The target is a DUF930 domain-containing protein from an unclassified Mesorhizobium.

Target sequence: MEIPTEEEARASLQAAKPSDWPNLQLSLGQCDKDTLGPGVRCAVDVTYDGLGGQKKRQSIVGFFKTPSGWMASLYQ

Starting nanobody, numbered sequentially along the chain: QVQLQESGGGLVQAGGSLRLSCAASGTTFSVNKAGWYRQAPGKERELVASINSDGITLYADSVKGRFTISRDNAKNTVYLQMNSLKPEDTAVYYCAVAILRRGRRPTVTDYWGQGTQVTVSS

Predicted starting complex, target first:
């Protein structure tokens, strides 16, 4: 089971929603095989700059590798 | 309390089409990913198709170009359109959904249907 590094996860999430995440920082938590998709699904803690200051969110994000790099698949 | 109701399976001649439906009911839920697995006798269960909340799809190589997954969020329903069916598509098809629940920590729970038989005769 291949898991992205924190920078690979950050970059792929940034690319998936380019305007949503000013100054995105990301911590990876537990990852498991993504039952309904390629790759893994991981707990993430993100921080980014929003209106009125830094924002923090916890979520689950899927990550899968392609020939061109890691891609994020959002659980929203 | 989440329940998945599959429908649309049955017997069809090779070259024919079927449309599988999977309706989610019980309580209000947000379907984040949905998909279809299949299992033929004596074989391991395999992912056939999936679709995420952004509409991005994934297909097994053996069904690409023939099967189309789609979702109707207003009806909490996932569809698998199966065209150009072959005898090797014969299997029990299982709907699965992944639901994100937020709380102190977000979690994803997978739910499975009971399966619907698809039989493709030559």
């Amino acid at each position: 089971m291949e898991i992205p590094t924190e920078e690979e996860a950050r970059a792929s999430l940034q690319a998936a929603k380019p305007s949503d995440w000013p100054n995105l920082q990301l911590s990876l938590g537990q990852c498991d095989k993504d039952t309904l998709g390629p790759g893994v699904r991981c707990a993430v803690d993100v921080t980014y700059d929003g209106l009125g200051g830094q924002k923090k969110r916890q979520s689950i994000v899927g990550f899968f590798k392609t020939p061109s790099g890691w891609m994020a698949s959002l659980y929203q | 309390q989440v329940q998945l109701q599959e429908s649309g399976g049955g017997l069809v001649q090779a070259g024919g089409s079927l449309r599988l439906s999977c309706a989610a009911s019980g309580t209000t839920f947000s379907v984040n990913k949905a998909g279809w697995y299949r299992q033929a006798p004596g074989k391991e269960r395999e992912l056939v198709a999936s679709i995420n909340s952004d509409g991005i799809t994934l297909y097994a190589d053996s069904v690409k170009g023939r099967f189309t997954i789609s979702r109707d969020n207003a009806k909490n329903t996932v569809y698998l359109q199966m065209n150009s069916l072959k005898p090797e598509d014969t299997a029990v098809y299982y709907c699965a959904v992944a639901i994100l629940r937020r709380g102190r920590r977000p979690t994803v729970t997978d739910y499975w249907g009971q399966g619907t038989q698809v039989t493709v005769s030559s």

Nothing here was measured: every structure and every effect on binding is a prediction.

## Variant 1: N52R

The predicted consequence of N52R, in CDR2, was stronger binding. The asparagine had only grazed the target's S73, whereas the longer arginine hydrogen-bonded to it. In the binder's CDR3, L100 and R102 also picked up contacts with target Q76, so the benefit may have been partly indirect. This variant became the reference, the design on which the next change was made.

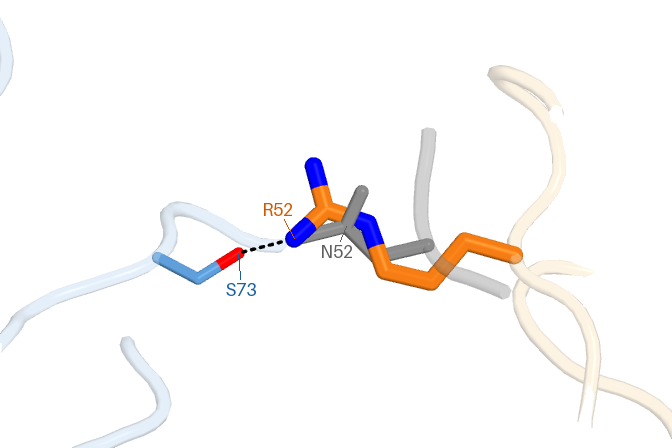
N52R beside target S73, with the old side chain in gray, the new one in orange and the target in blue. These views use one predicted model apiece and draw its polar contacts as dashes; a bond that most other predictions lack is treated as absent in the text.

## Variant 2: R52N+A96L

For R52N+A96L, binding was expected to rise. The restored asparagine gave up the hydrogen bond to target S73, while L96, at the base of CDR3, packed against target L36 as the alanine had. The pose shifted: binder K33 traded a salt bridge with target D34 for a hydrogen bond to the L36 backbone, and binder S53 and A98 engaged target Y75.

This became the reference. With position 52 reverted, A96L alone accounted for its advantage over the start, perhaps because leucine gave target L36 a fuller hydrophobic surface to rest on.

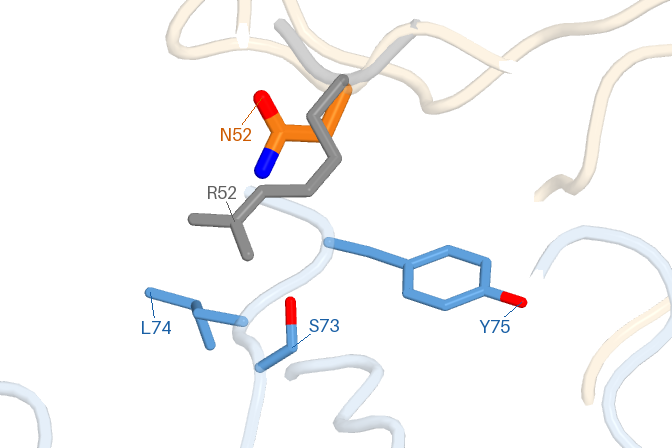
R52N near target S73, L74 and Y75, with the old binder laid onto the new pose.

## Variant 3: S50Y

Putting S50Y into CDR2 resulted in a large predicted loss of binding. The serine had both touched target L36 and hydrogen-bonded to its backbone. Tyrosine lay against target L36 and G37 without that bond, and the pose moved, costing binder S53 its bond to target Y75. The ring was probably too bulky for this spot, and the change was dropped.

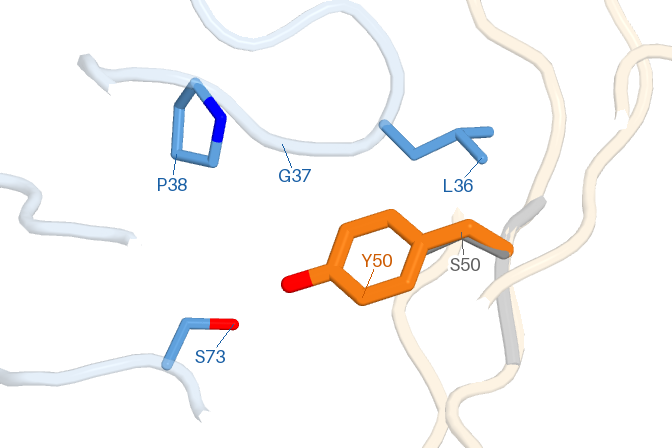
S50Y with target L36, G37, P38 and S73, the old binder superimposed on the new pose.

## Variant 4: D110Y

With D110Y, in CDR3, the nanobody ranked far below the reference in predicted binding. The aspartate had formed a hydrogen bond with target T35 and a salt bridge with target R41. Tyrosine found plenty to touch, bonding to target D34 and the T35 backbone and leaning on T35, L36 and R41 in a shifted pose. A neutral ring cannot offset arginine's charge, however, and the new contacts apparently did not compensate. D110 stayed.

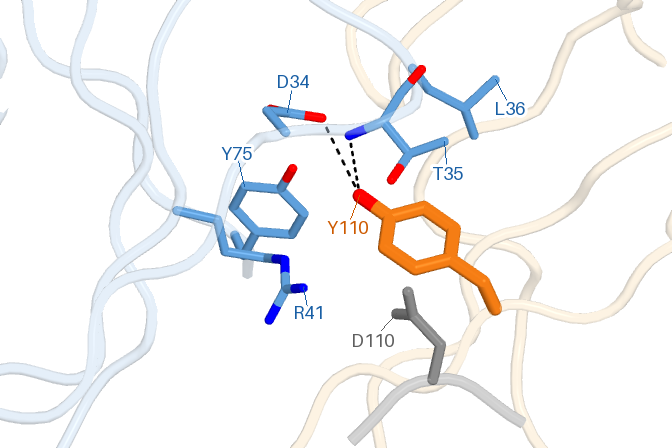
D110Y among target D34, T35, L36, R41 and Y75.

## Variant 5: K33F

K33F, in CDR1, was predicted to be affinity-lowering. Phenylalanine kept the lysine's packing against target L36 and Y75, but its side chain has no donor for the hydrogen bond to the L36 backbone. Binder A98 also lost touch with target Y75. Lysine, which was retained, seems to suit this site by pairing a greasy stem with a polar tip.

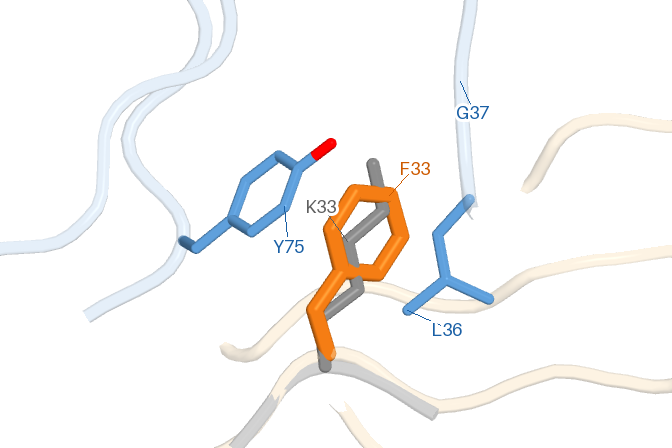
K33F next to target L36, G37 and Y75.

## Variant 6: V31G+K33F

The computed consequence of V31G+K33F was much weaker binding. Binder F33 again lacked the bond to the target's L36 backbone, while position 31, also in CDR1, only skimmed the target's C-terminal end as either valine or glycine. The rejected pair fared worse than K33F alone, which suggests that glycine added a cost. The contacts don't explain it, though a floppier loop is one possibility.

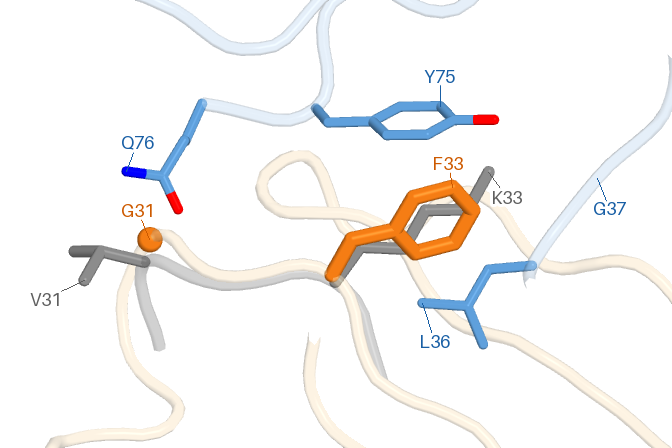
V31G+K33F with target L36, G37, Y75 and Q76.

## Variant 7: L96F

For L96F, binding was expected to fall sharply. Phenylalanine still rested on target L36, but binder K33 and S50 both lost their hydrogen bonds to that residue's backbone, and binder D110 stopped packing against target T35. Going from alanine to leucine had helped, yet a rigid ring seems to have overfilled the space. The reference kept L96.

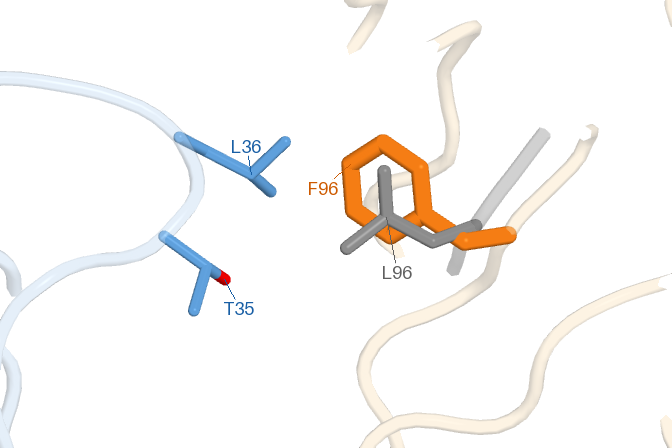
L96F beside target T35 and L36.

## Variant 8: K33F+A34N

Giving CDR1 the pair K33F+A34N led to a loss of modelled binding. Position 34 made only glancing contact with target L36 before and after, and the lysine's bond to that backbone was missing once more. Binder N52 gained a hydrogen bond to target S73, but the outcome resembled that of K33F alone. With no sign of a rescue by A34N, neither change was kept.

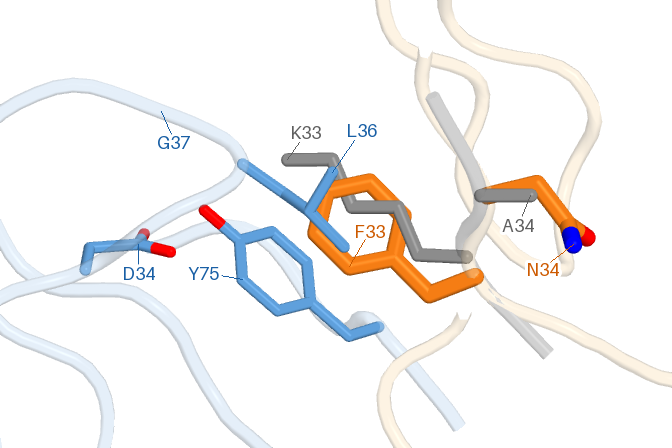
K33F+A34N near target D34, L36, G37 and Y75.

## Variant 9: V108L+D110N

With V108L+D110N, both in CDR3, predicted binding fell far below that of the reference. Asparagine preserved the hydrogen bond to target T35 but lost the packing there and the salt bridge to target R41. Leucine kept the valine's contacts with target R41 and I60 but not A43, and binder R102 came close to the like-charged target R57.

Losing the negative charge is a plausible cause, as with D110Y, although the two changes were not separated. Both were discarded.

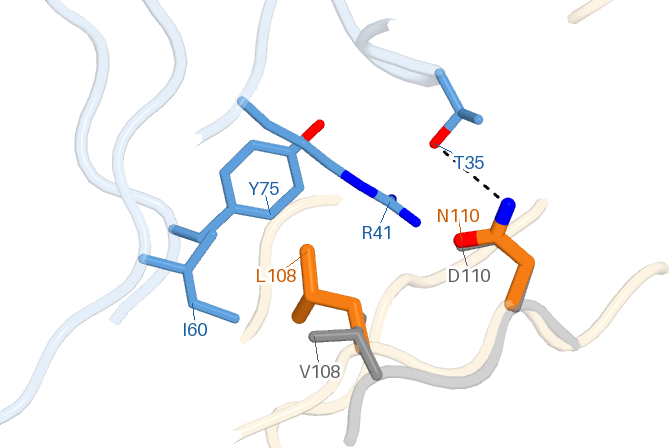
V108L+D110N with target T35, R41, I60 and Y75, the old binder laid onto the new pose.

## Variant 10: G35T+D54E

G35T+D54E was predicted to be strongly affinity-lowering. In CDR2, glutamate maintained the aspartate's salt bridge to target K17. In CDR1, threonine packed against target L36 and bonded to its backbone, where glycine had hardly made contact. But the pose shifted, and the binder's framework residues Y37 and L47 lost their packing against target T35 and L36, respectively. A side chain at position 35 may have displaced this target loop, though neither change was tested alone. The reference stood.

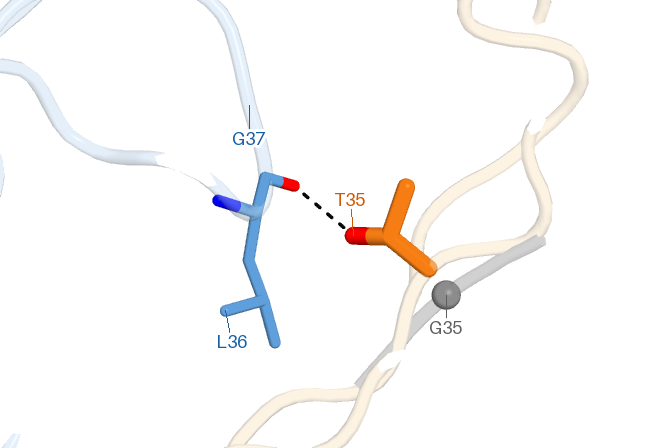
G35T beside target L36 and G37, with the old binder superimposed on the new pose.

## Variant 11: D54V

The predicted consequence of D54V was roughly preserved binding. Valine gave up the salt bridge to target K17 and merely brushed target Q76. That charge pair apparently contributed little, as often happens when water competes for both partners. With no clear gain, the reference kept D54.

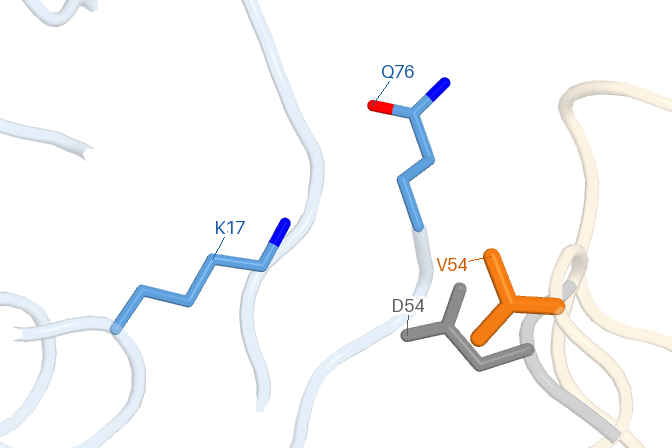
D54V with target K17 and Q76.

## Variant 12: S53D+D110L

For S53D+D110L, binding was expected to drop steeply. No reliable pose emerged, so the new contacts are unknown. In the reference, S53 in CDR2 had hydrogen-bonded to the backbone of target Y75, and binder D110 had held target T35 and R41. Adding a charge at one site and removing one at the other may have disturbed both, but the blame cannot be divided. Neither change went forward.

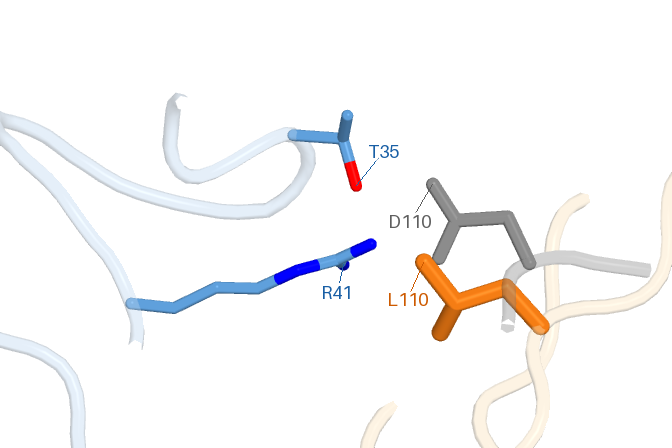
D110L near target T35 and R41, with the variant laid onto the earlier design's pose.

## Variant 13: P106N

Introducing P106N into CDR3 brought essentially no change in computed binding. Proline had sat against target A43 and Q58, whereas asparagine only lightly touched those residues, Q30 and D45. Nearby, binder R102 and G103 lost their bonds to the target's Q58 backbone, but R102 found a new hydrogen bond and packing with Q58. The gains and losses may have cancelled out, and P106 remained.

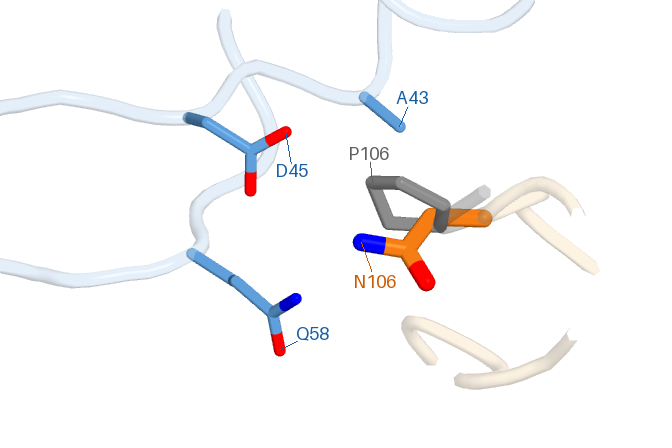
P106N beside target A43, D45 and Q58.

## Variant 14: I56S

With I56S, in CDR2, the nanobody ranked above the reference in predicted binding. Neither side chain made lasting contact with the target, so the interface offers no direct explanation. A small polar residue might suit the loop's shape or its exposure to water, but that is conjecture. This variant, carrying A96L+I56S, became the reference.

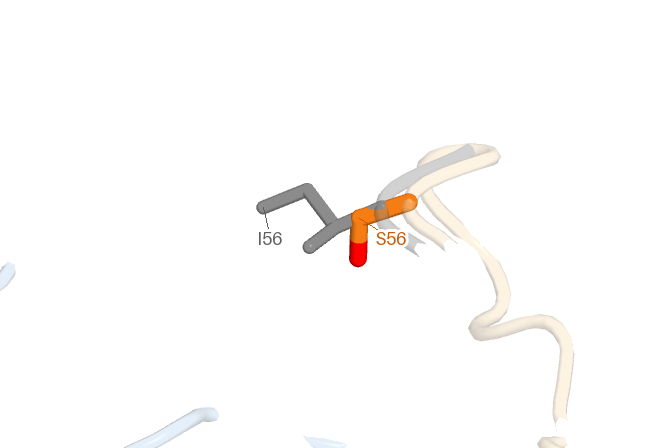
I56S, with no target residue close enough to be drawn.

## Variant 15: L100F

L100F, in CDR3, was predicted to be affinity-lowering. Leucine had lain along the target strand formed by Q58, S59 and I60. Phenylalanine kept those contacts and reached target Q76 too, but binder T107 and V108 came away from target Q30 and A43, respectively. Accommodating the ring may have spoiled the fit farther along CDR3, and the change was dropped.

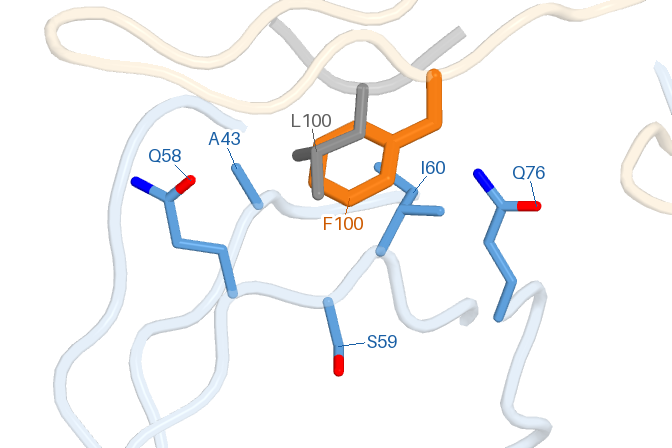
L100F among target A43, Q58, S59, I60 and Q76.

## Variant 16: L100K

The modelled consequence of L100K was greatly weakened binding. Lysine stayed on target I60 and bonded to the Q76 backbone, but it left Q58 and S59. Binder R102 and G103 lost their bonds to the target's Q58 backbone, as did binder N52 with target L74. Together with L100F, this suggests that the strand suits a medium-sized aliphatic partner. L100 stayed.

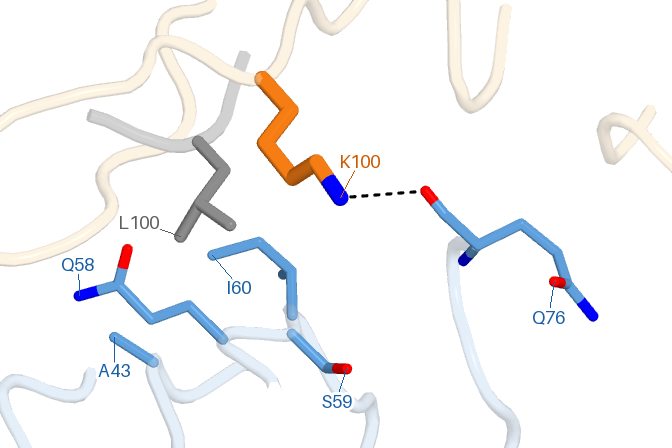
L100K with target A43, Q58, S59, I60 and Q76.

## Variant 17: S50R

For S50R, binding was expected to fall a long way. Arginine kept the serine's contacts with target L36 and added a bond to the G37 backbone, yet the pose shifted. Binder Y37 and L47 lost their packing against target T35 and L36, and binder K33 swapped its bond to the L36 backbone for interactions with target D34 and Y75. Since tyrosine had also done badly, bulk is a likelier shared cause than a missing hydrogen bond at position 50. Serine was retained.

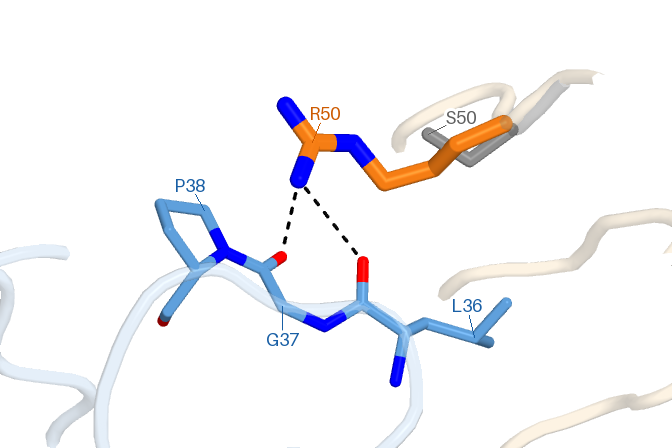
S50R beside target L36, G37 and P38, with the old binder laid onto the new pose.

## The final design

The best design was variant 14, which carried A96L+I56S and was predicted to bind far better than the start, with a confidently modelled interface.

Final sequence: QVQLQESGGGLVQAGGSLRLSCAASGTTFSVNKAGWYRQAPGKERELVASINSDGSTLYADSVKGRFTISRDNAKNTVYLQMNSLKPEDTAVYYCLVAILRRGRRPTVTDYWGQGTQVTVSS

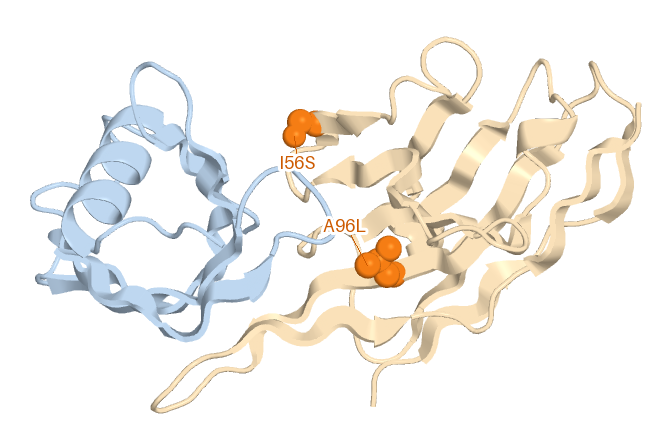
The final complex, with the target in pale blue, the binder in pale orange and the side chains changed by A96L+I56S as orange spheres.

## What this target wants from a binder

The predictions favor a snug fit around the target's T35 and L36. Binder L47 and L96 supply aliphatic packing against L36, while Y37, K33 and a small S50 hydrogen-bond to that loop's backbone. Alongside them, a negative charge at binder position 110 appears important, with aspartate engaging both target R41 and T35.

On the target's strands, the favored design places medium-sized hydrophobic residues: binder L100 against Q58 to I60, and V108 against R41, A43 and I60. Binder R102 and G103 bond to the target's Q58 backbone, and the small polar N52 and S53 bond to the backbone of target L74 and Y75. Serine is preferred over isoleucine at binder position 56, for no visible reason, while positions 54 and 106 each tolerated a substitution.

The predictions argue against bulk at binder position 50, phenylalanine at 33, 96 or 100, lysine at 100, and replacing D110. Larger side chains often gained contacts of their own while their neighbors lost theirs, so a change is best judged across the whole interface.